The surface this nanobody covers on CLOHIR_01188, a UPF0102 protein from Clostridia, takes in one face of a helix, the loop and strand that follow it, and the end of the chain. It mixes hydrophobic side chains, charges and exposed backbone.

Target: MNNVEKGKIGEDIALEFLKKKGATIKERNFRGRFGEIDIIAFFNTTEIVFIEVKSRSSCRYGFPAEAVGKSKQNKIRKTAEEYIMKNNLHRVSIRFDVVEIYMNDKKIRHIVNAF

Starting nanobody: QVQLQESGGGLVQAGGSLRLSCAASGNISRILLMGWYRQAPGKEREFVAAIFISGYTNYADSVKGRFTISRDNAKNTVYLQMNSLKPEDTAVYYCASNGGRYWGQGTQVTVSS

In silico complex, binder last:
């Protein structure tokens, strides 16, 4: 299984995981001028969450210290700004999460308010 | 993880002006936008104004033309210039980041008639 196929499977797993936690999915693979966001979801009516999905083979060597690098975090923030402005969502609580999928371990790590 | 500190509140006569400040500290890289909300006694907290880190601004209809939000990126501080103040503007003003993810403690603004 190549990295593109692993990433697509990871996103599908993350989507189902988020739905089971009560999320309403608003957008997948939103592309802006500065980058893209894997999943955009509402938890209840009060909180919009921008989610980066990371697919990994194993967690046997522990977890990375930083799930998303600073440069990628900034691109995600700029892209989230475009989405918020487009949809007039500046009055709703905003959060950035990471969902890590460990394919061999069949584990999901949800890092709430990751950055 | 983000701390917000308001200042500049006080008592002012109707028609007067005040400038509120909100300094951000801590994990400031987490901040996408900062804004002001207000709450009068017996009322729900309401949106006043917001500014994105990019400089884009948005205002509640009730304050358009009278209030101006601005940002000093070097100081991580947001300002609310409040002109032509009315008794209806009397409230506790709260600084917030990311639409209410993080809140300040509030500063009282009282507009006397």
């Amino acid at each position: 299984m190549n990295n593109v196929e692993k990433g697509k499977i990871g996103e599908d797993i993350a989507l189902e995981f988020l739905k089971k936690k009560g999320a309403t999915i608003k957008e997948r693979n939103f592309r802006g001028r500065f980058g893209e966001i894997d999943i955009i979801a509402f938890f209840n009516t009060t909180e919009i969450v921008f989610i980066e999905v990371k697919s990994r083979s194993s967690c046997r060597y522990g977890f990375p210290a930083e799930a998303v690098g600073k440069s990628k975090q900034n691109k995600i923030r700029k892209t989230a700004e475009e989405y918020i402005m487009k949809n007039n969502l500046h009055r709703v609580s905003i959060r950035f999460d990471v969902v890590e999928i460990y394919m061999n371990d069949k584990k999901i790590r949800h890092i709430v308010n990751a950055f | 993880q983000v701390q917000l500190q308001e200042s500049g509140g006080g008592l002012v006569q109707a028609g007067g002006s005040l400038r509120l400040s909100c300094a951000a500290s801590g994990n400031i890289s987490r901040i996408l936008l900062m804004g002001w909300y207000r709450q009068a006694p017996g009322k729900e907290r309401e949106f006043v104004a917001a500014i994105f880190i990019s400089g884009y601004t948005n205002y509640a209809d009730s304050v358009k033309g009278r209030f101006t939000i601005s940002r000093d990126n070097a100081k991580n501080t947001v300002y609310l210039q409040m002109n032509s103040l009315k008794p209806e503007d009397t409230a506790v003003y709260y600084c917030a980041s990311n639409g209410g993810r993080y809140w300040g403690q509030g500063t009282q603004v009282t507009v006397s008639s």

The structures and binding effects here are model predictions, not experimental findings. Numbering runs sequentially along each chain, with no antibody scheme. All mutations are in the nanobody, and each mutant is built on and compared with the best design so far, initially the starting sequence.

Does L32F with G99S improve predicted binding?

Result: No, it makes it worse. In CDR1, L32 rests against the target's R77, E81 and I94, and phenylalanine extends that reach to A80, I84 and F96. In CDR3, serine settles against target I94. Elsewhere, nanobody Y37 gains a hydrogen bond to the backbone of target H90, but R101 loses one to target S93, and packing against the target's loop thins. Neither mutation can be blamed alone.

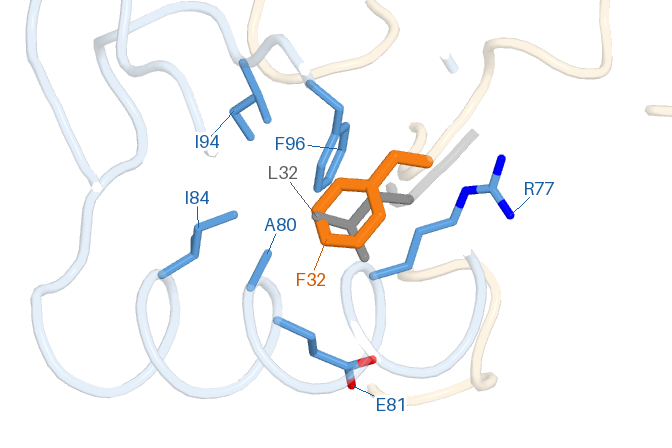
L32F among target R77, E81, I84, I94 and F96, with the old side chain gray, the new one orange and the target's residues blue. In every panel, a dashed line is a polar contact in that particular model; the text follows the consensus of the predictions, so the two can differ.

Would you expect R101F to improve, impair or maintain binding?

Result: It likely impairs it. This CDR3 arginine forms a salt bridge with target E47 and a hydrogen bond with S93, while lying against the like-charged R95. Phenylalanine touches the target's R95 and N113 but can make neither bond, suggesting that a purely hydrophobic ring suits this polar patch poorly.

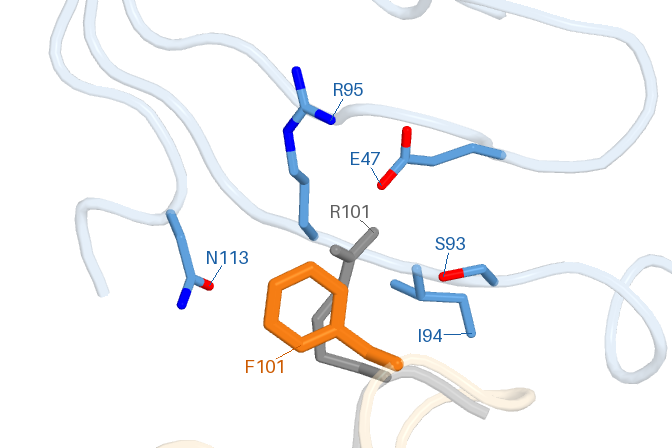
R101F beside target E47, S93, R95 and N113.

Is modelled binding enhanced by L33N?

Result: No, it is essentially unaltered. This CDR1 leucine only grazes the target's H90 and I94, and asparagine grazes just I94, so little contact changes hands.

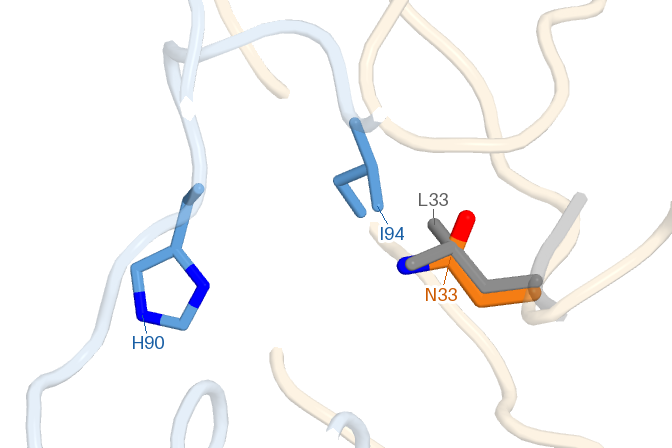
L33N near target H90 and I94.

Is F52N with R101S positive, negative or null for predicted affinity?

Result: Strongly negative, most likely. The model cannot place this mutant reliably. The mutations remove both R101's polar contacts and the CDR2 ring that covers target E81, I84, M85 and H90, and either loss could matter.

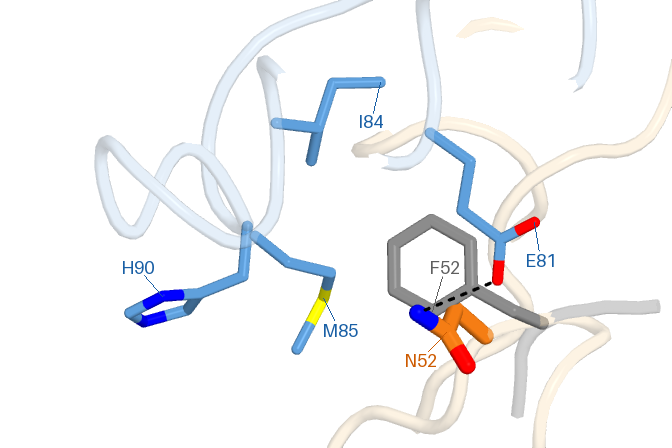
F52N with target E81, I84, M85 and H90.

Does R30L with N58R improve computed binding?

Result: No, it weakens it. In CDR1, leucine keeps R30's contact with target F115 but cannot hydrogen bond to the backbone of N113. In CDR2, arginine stays against target H90 without the hydrogen bond N58 made there. Both losses are plausible causes.

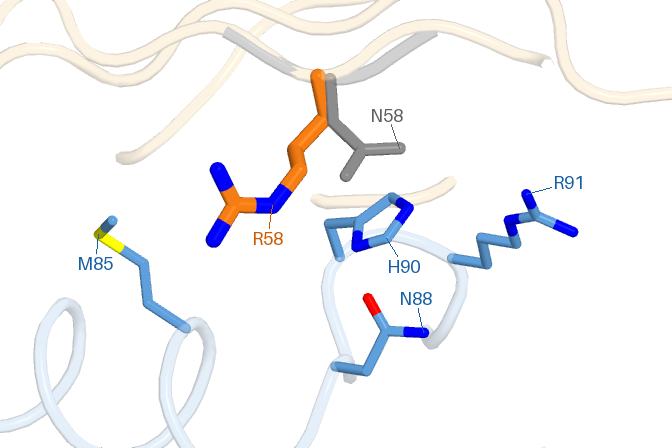
N58R near target M85, N88, H90 and R91.

Should R101K improve, impair or maintain binding?

Result: It likely impairs it. Lysine preserves the salt bridge to target E47 but gives up the hydrogen bond to S93 and the packing against R95. Positive charge alone apparently cannot replace arginine's broad, flat tip.

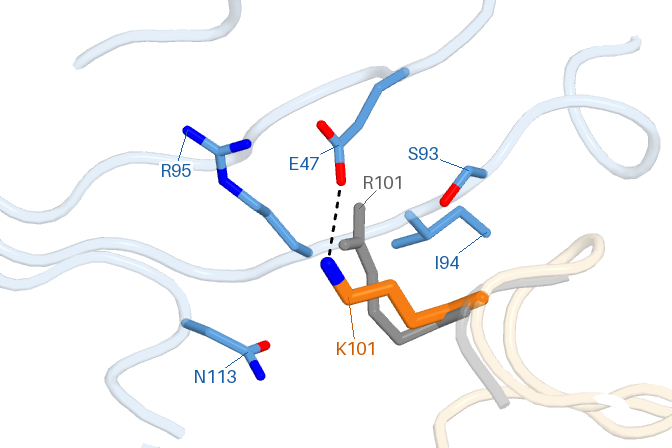
R101K beside target E47, S93 and R95.

Is predicted binding enhanced by F52L with Y56W?

Result: No, it stays about the same. Leucine still covers target E81, I84 and M85 but lets go of H90. Tryptophan keeps the tyrosine's contact with M85 and reaches the target's N88 and H90, perhaps compensating. New hydrogen bonds from nanobody S54 and N58 bring no clear net gain.

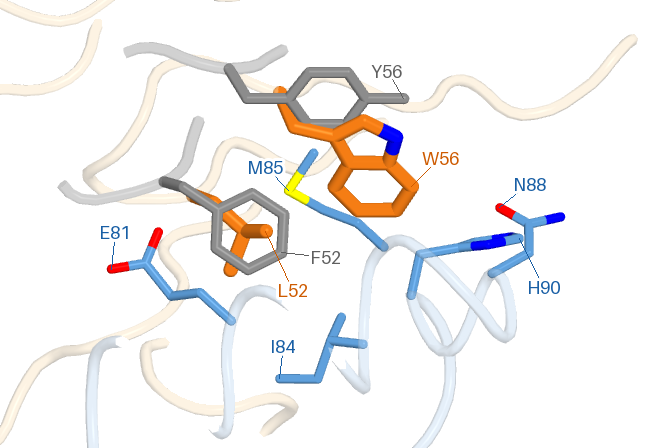
F52L and Y56W against target E81, I84, M85, N88 and H90.

How does R101V rate for predicted affinity: positive, negative or null?

Result: Strongly negative, most likely, with no dependable bound structure. Short, branched and nonpolar, valine probably offers neither the reach nor the chemistry for the target's E47 and S93.

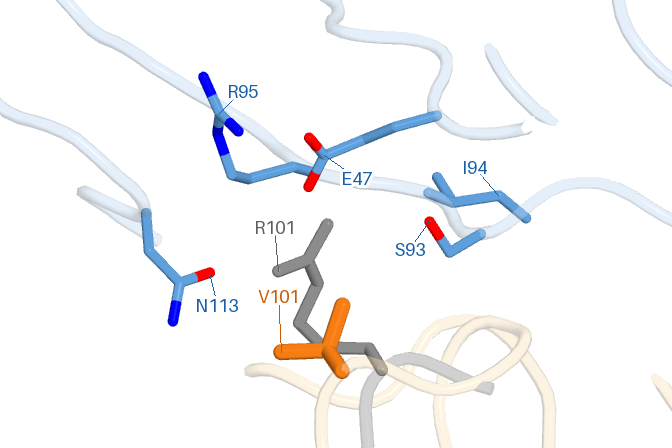
R101V with target E47, S93 and R95.

Does Y56N with G99N improve modelled binding?

Result: Yes. N56 stays against target M85 and adds a hydrogen bond to E81. Where glycine merely skimmed the surface, N99 hydrogen bonds to the backbone of target L89 and V92 and nestles against H90 and I94. Nanobody Y37 also bonds to the H90 backbone, although N58's bond to H90 and some loop packing disappear.

Small amides suit exposed backbone and acidic neighbours, which may explain the gain, but the credit belongs to the pair. This becomes the best design so far.

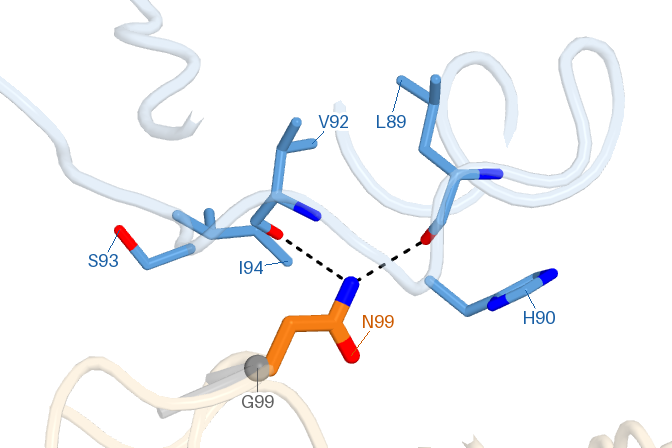
G99N beside target L89, H90, V92 and I94.

Is L33W likely to improve, impair or maintain binding?

Result: It likely impairs it severely, and the model finds no convincing complex. Leucine only brushes target I94, so there is little contact to lose. A bulky indole may instead crowd the interface or disturb the nanobody's own loops.

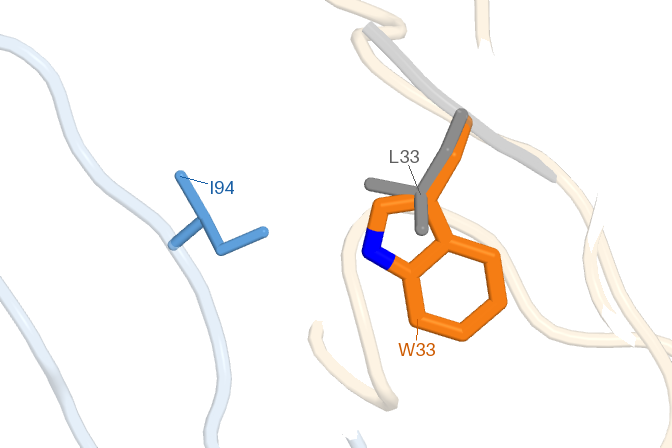
L33W near target I94.

Is computed binding enhanced by R30K with F52L?

Result: No, it is diminished. Lysine stays against target F115 but lacks the hydrogen bond to the N113 backbone. Leucine retains the helix contacts and adds target H90, while nanobody N56 loses its bond to E81. The missing bonds may be responsible, though the two mutations cannot be separated.

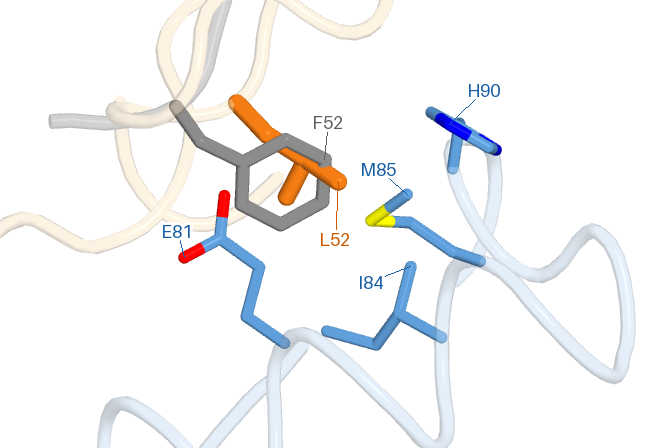
F52L against target E81, I84, M85 and H90.

Would you rate T57W with R101H as positive, negative or null for predicted affinity?

Result: Null, most likely. CDR2 position 57 hardly meets target M85 with either side chain. Histidine gives up the salt bridge to target E47 and sits loosely near the strand, but also relieves the like-charge pairing with R95. The contacts do not fully explain this tolerance, which suggests the bridge is not indispensable. Neither mutation is kept.

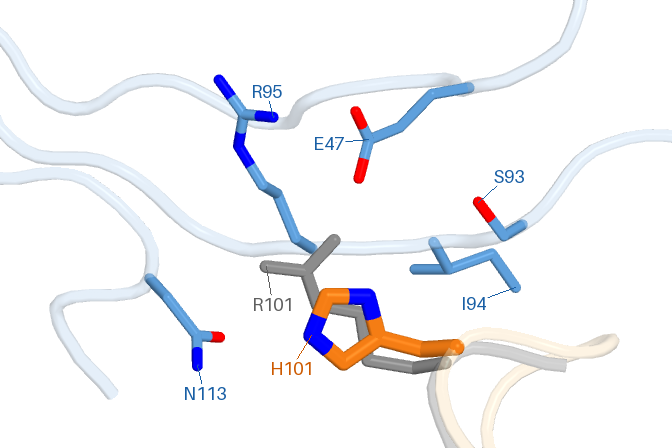
R101H near target E47, S93, I94, R95 and N113.

Does L33N improve predicted binding now that N56 and N99 are present?

Result: Yes. Leucine and asparagine both just graze target I94, so direct contacts do not explain it. The same mutation was neutral earlier, hinting that its value depends on its surroundings. L33N joins the best design so far.

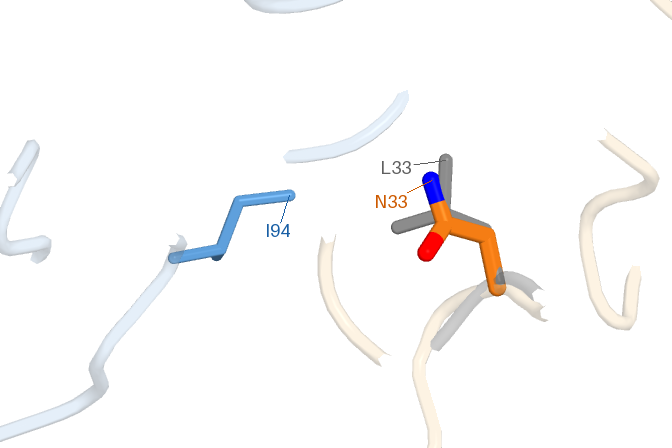
L33N next to target I94.

Do you expect N99M with R101Y to improve, impair or maintain binding?

Result: It likely impairs it badly. Methionine keeps contact with target H90 and I94 but forfeits the bonds to the L89 and V92 backbone. Tyrosine lies against the target's R95 and N113, without arginine's links to E47, S93 and, in this design, the I94 backbone. Packing seems a poor substitute for this combined polar network.

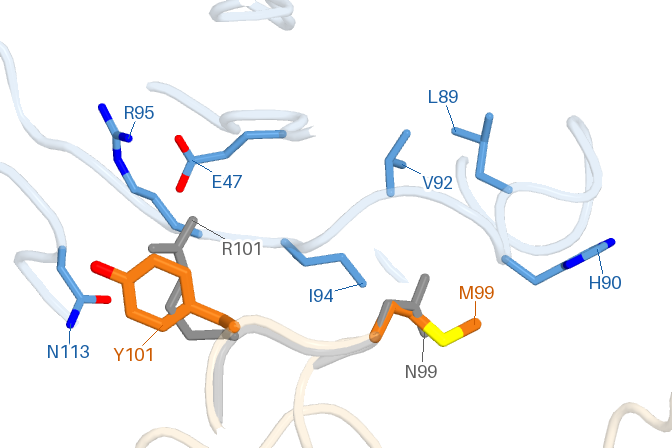
N99M and R101Y with target E47, L89, H90, V92, I94 and R95.

Is modelled binding enhanced by I53T with N58S?

Result: No, it is essentially unaltered. CDR2 position 53 has no lasting target contact with either residue. N58 is by now only lightly in touch with target N88 and H90, and serine is similarly loose near M85 and H90.

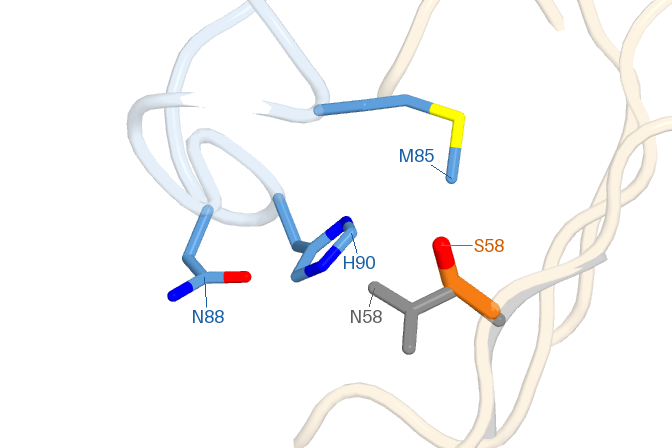
N58S near target M85, N88 and H90.

Is R30K with N58S positive, negative or null for computed affinity?

Result: Null, most likely. Here lysine keeps both the hydrogen bond to the target's N113 backbone and the contact with F115. Serine stays peripheral, and a new contact between nanobody L32 and target F96 brings no evident benefit. Neither mutation is carried forward.

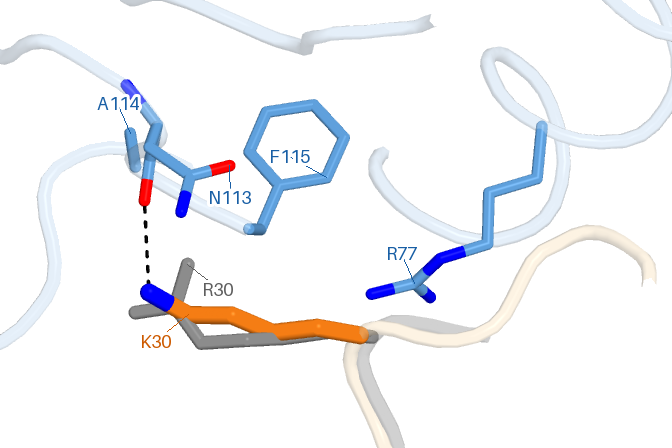
R30K beside target R77, N113, A114 and F115.

The best design overall carries L33N, Y56N and G99N. It has a confidently modelled interface and is predicted to bind far better than the start.

Final nanobody: QVQLQESGGGLVQAGGSLRLSCAASGNISRILNMGWYRQAPGKEREFVAAIFISGNTNYADSVKGRFTISRDNAKNTVYLQMNSLKPEDTAVYYCASNNGRYWGQGTQVTVSS

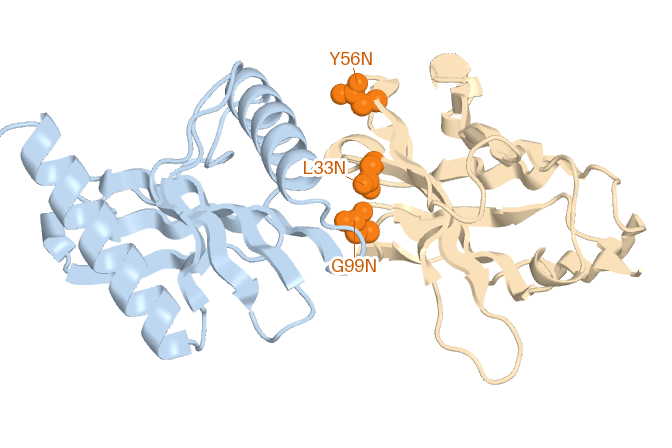
The whole final complex, with the target pale blue, the nanobody pale orange and side chains that differ from the start as orange spheres.

What does this target want? The predictions favor hydrophobic cover surrounded by well-placed hydrogen bonds. Nanobody L32 meets target R77 and I94, while F52 covers I84 and M85, with S54 and N56 bonding to E81 alongside. At the target's loop and strand, they favor partners for the backbone: Y37 for H90, N98 for I94, and the N99 amide for L89 and V92.

Arginine is the best-supported choice at nanobody position 101, linking target E47, S93 and I94, though histidine is tolerated alongside T57W. Position 30 appears to want a long hydrogen bond donor that reaches the target's N113 backbone and lies against F115. Position 33 favors asparagine once N56 and N99 are present, while 53, 57 and 58 look permissive in the improved designs. The predictions argue against tryptophan at 33, against phenylalanine, valine or lysine at 101, and against trading the CDR3 polar network for packing alone.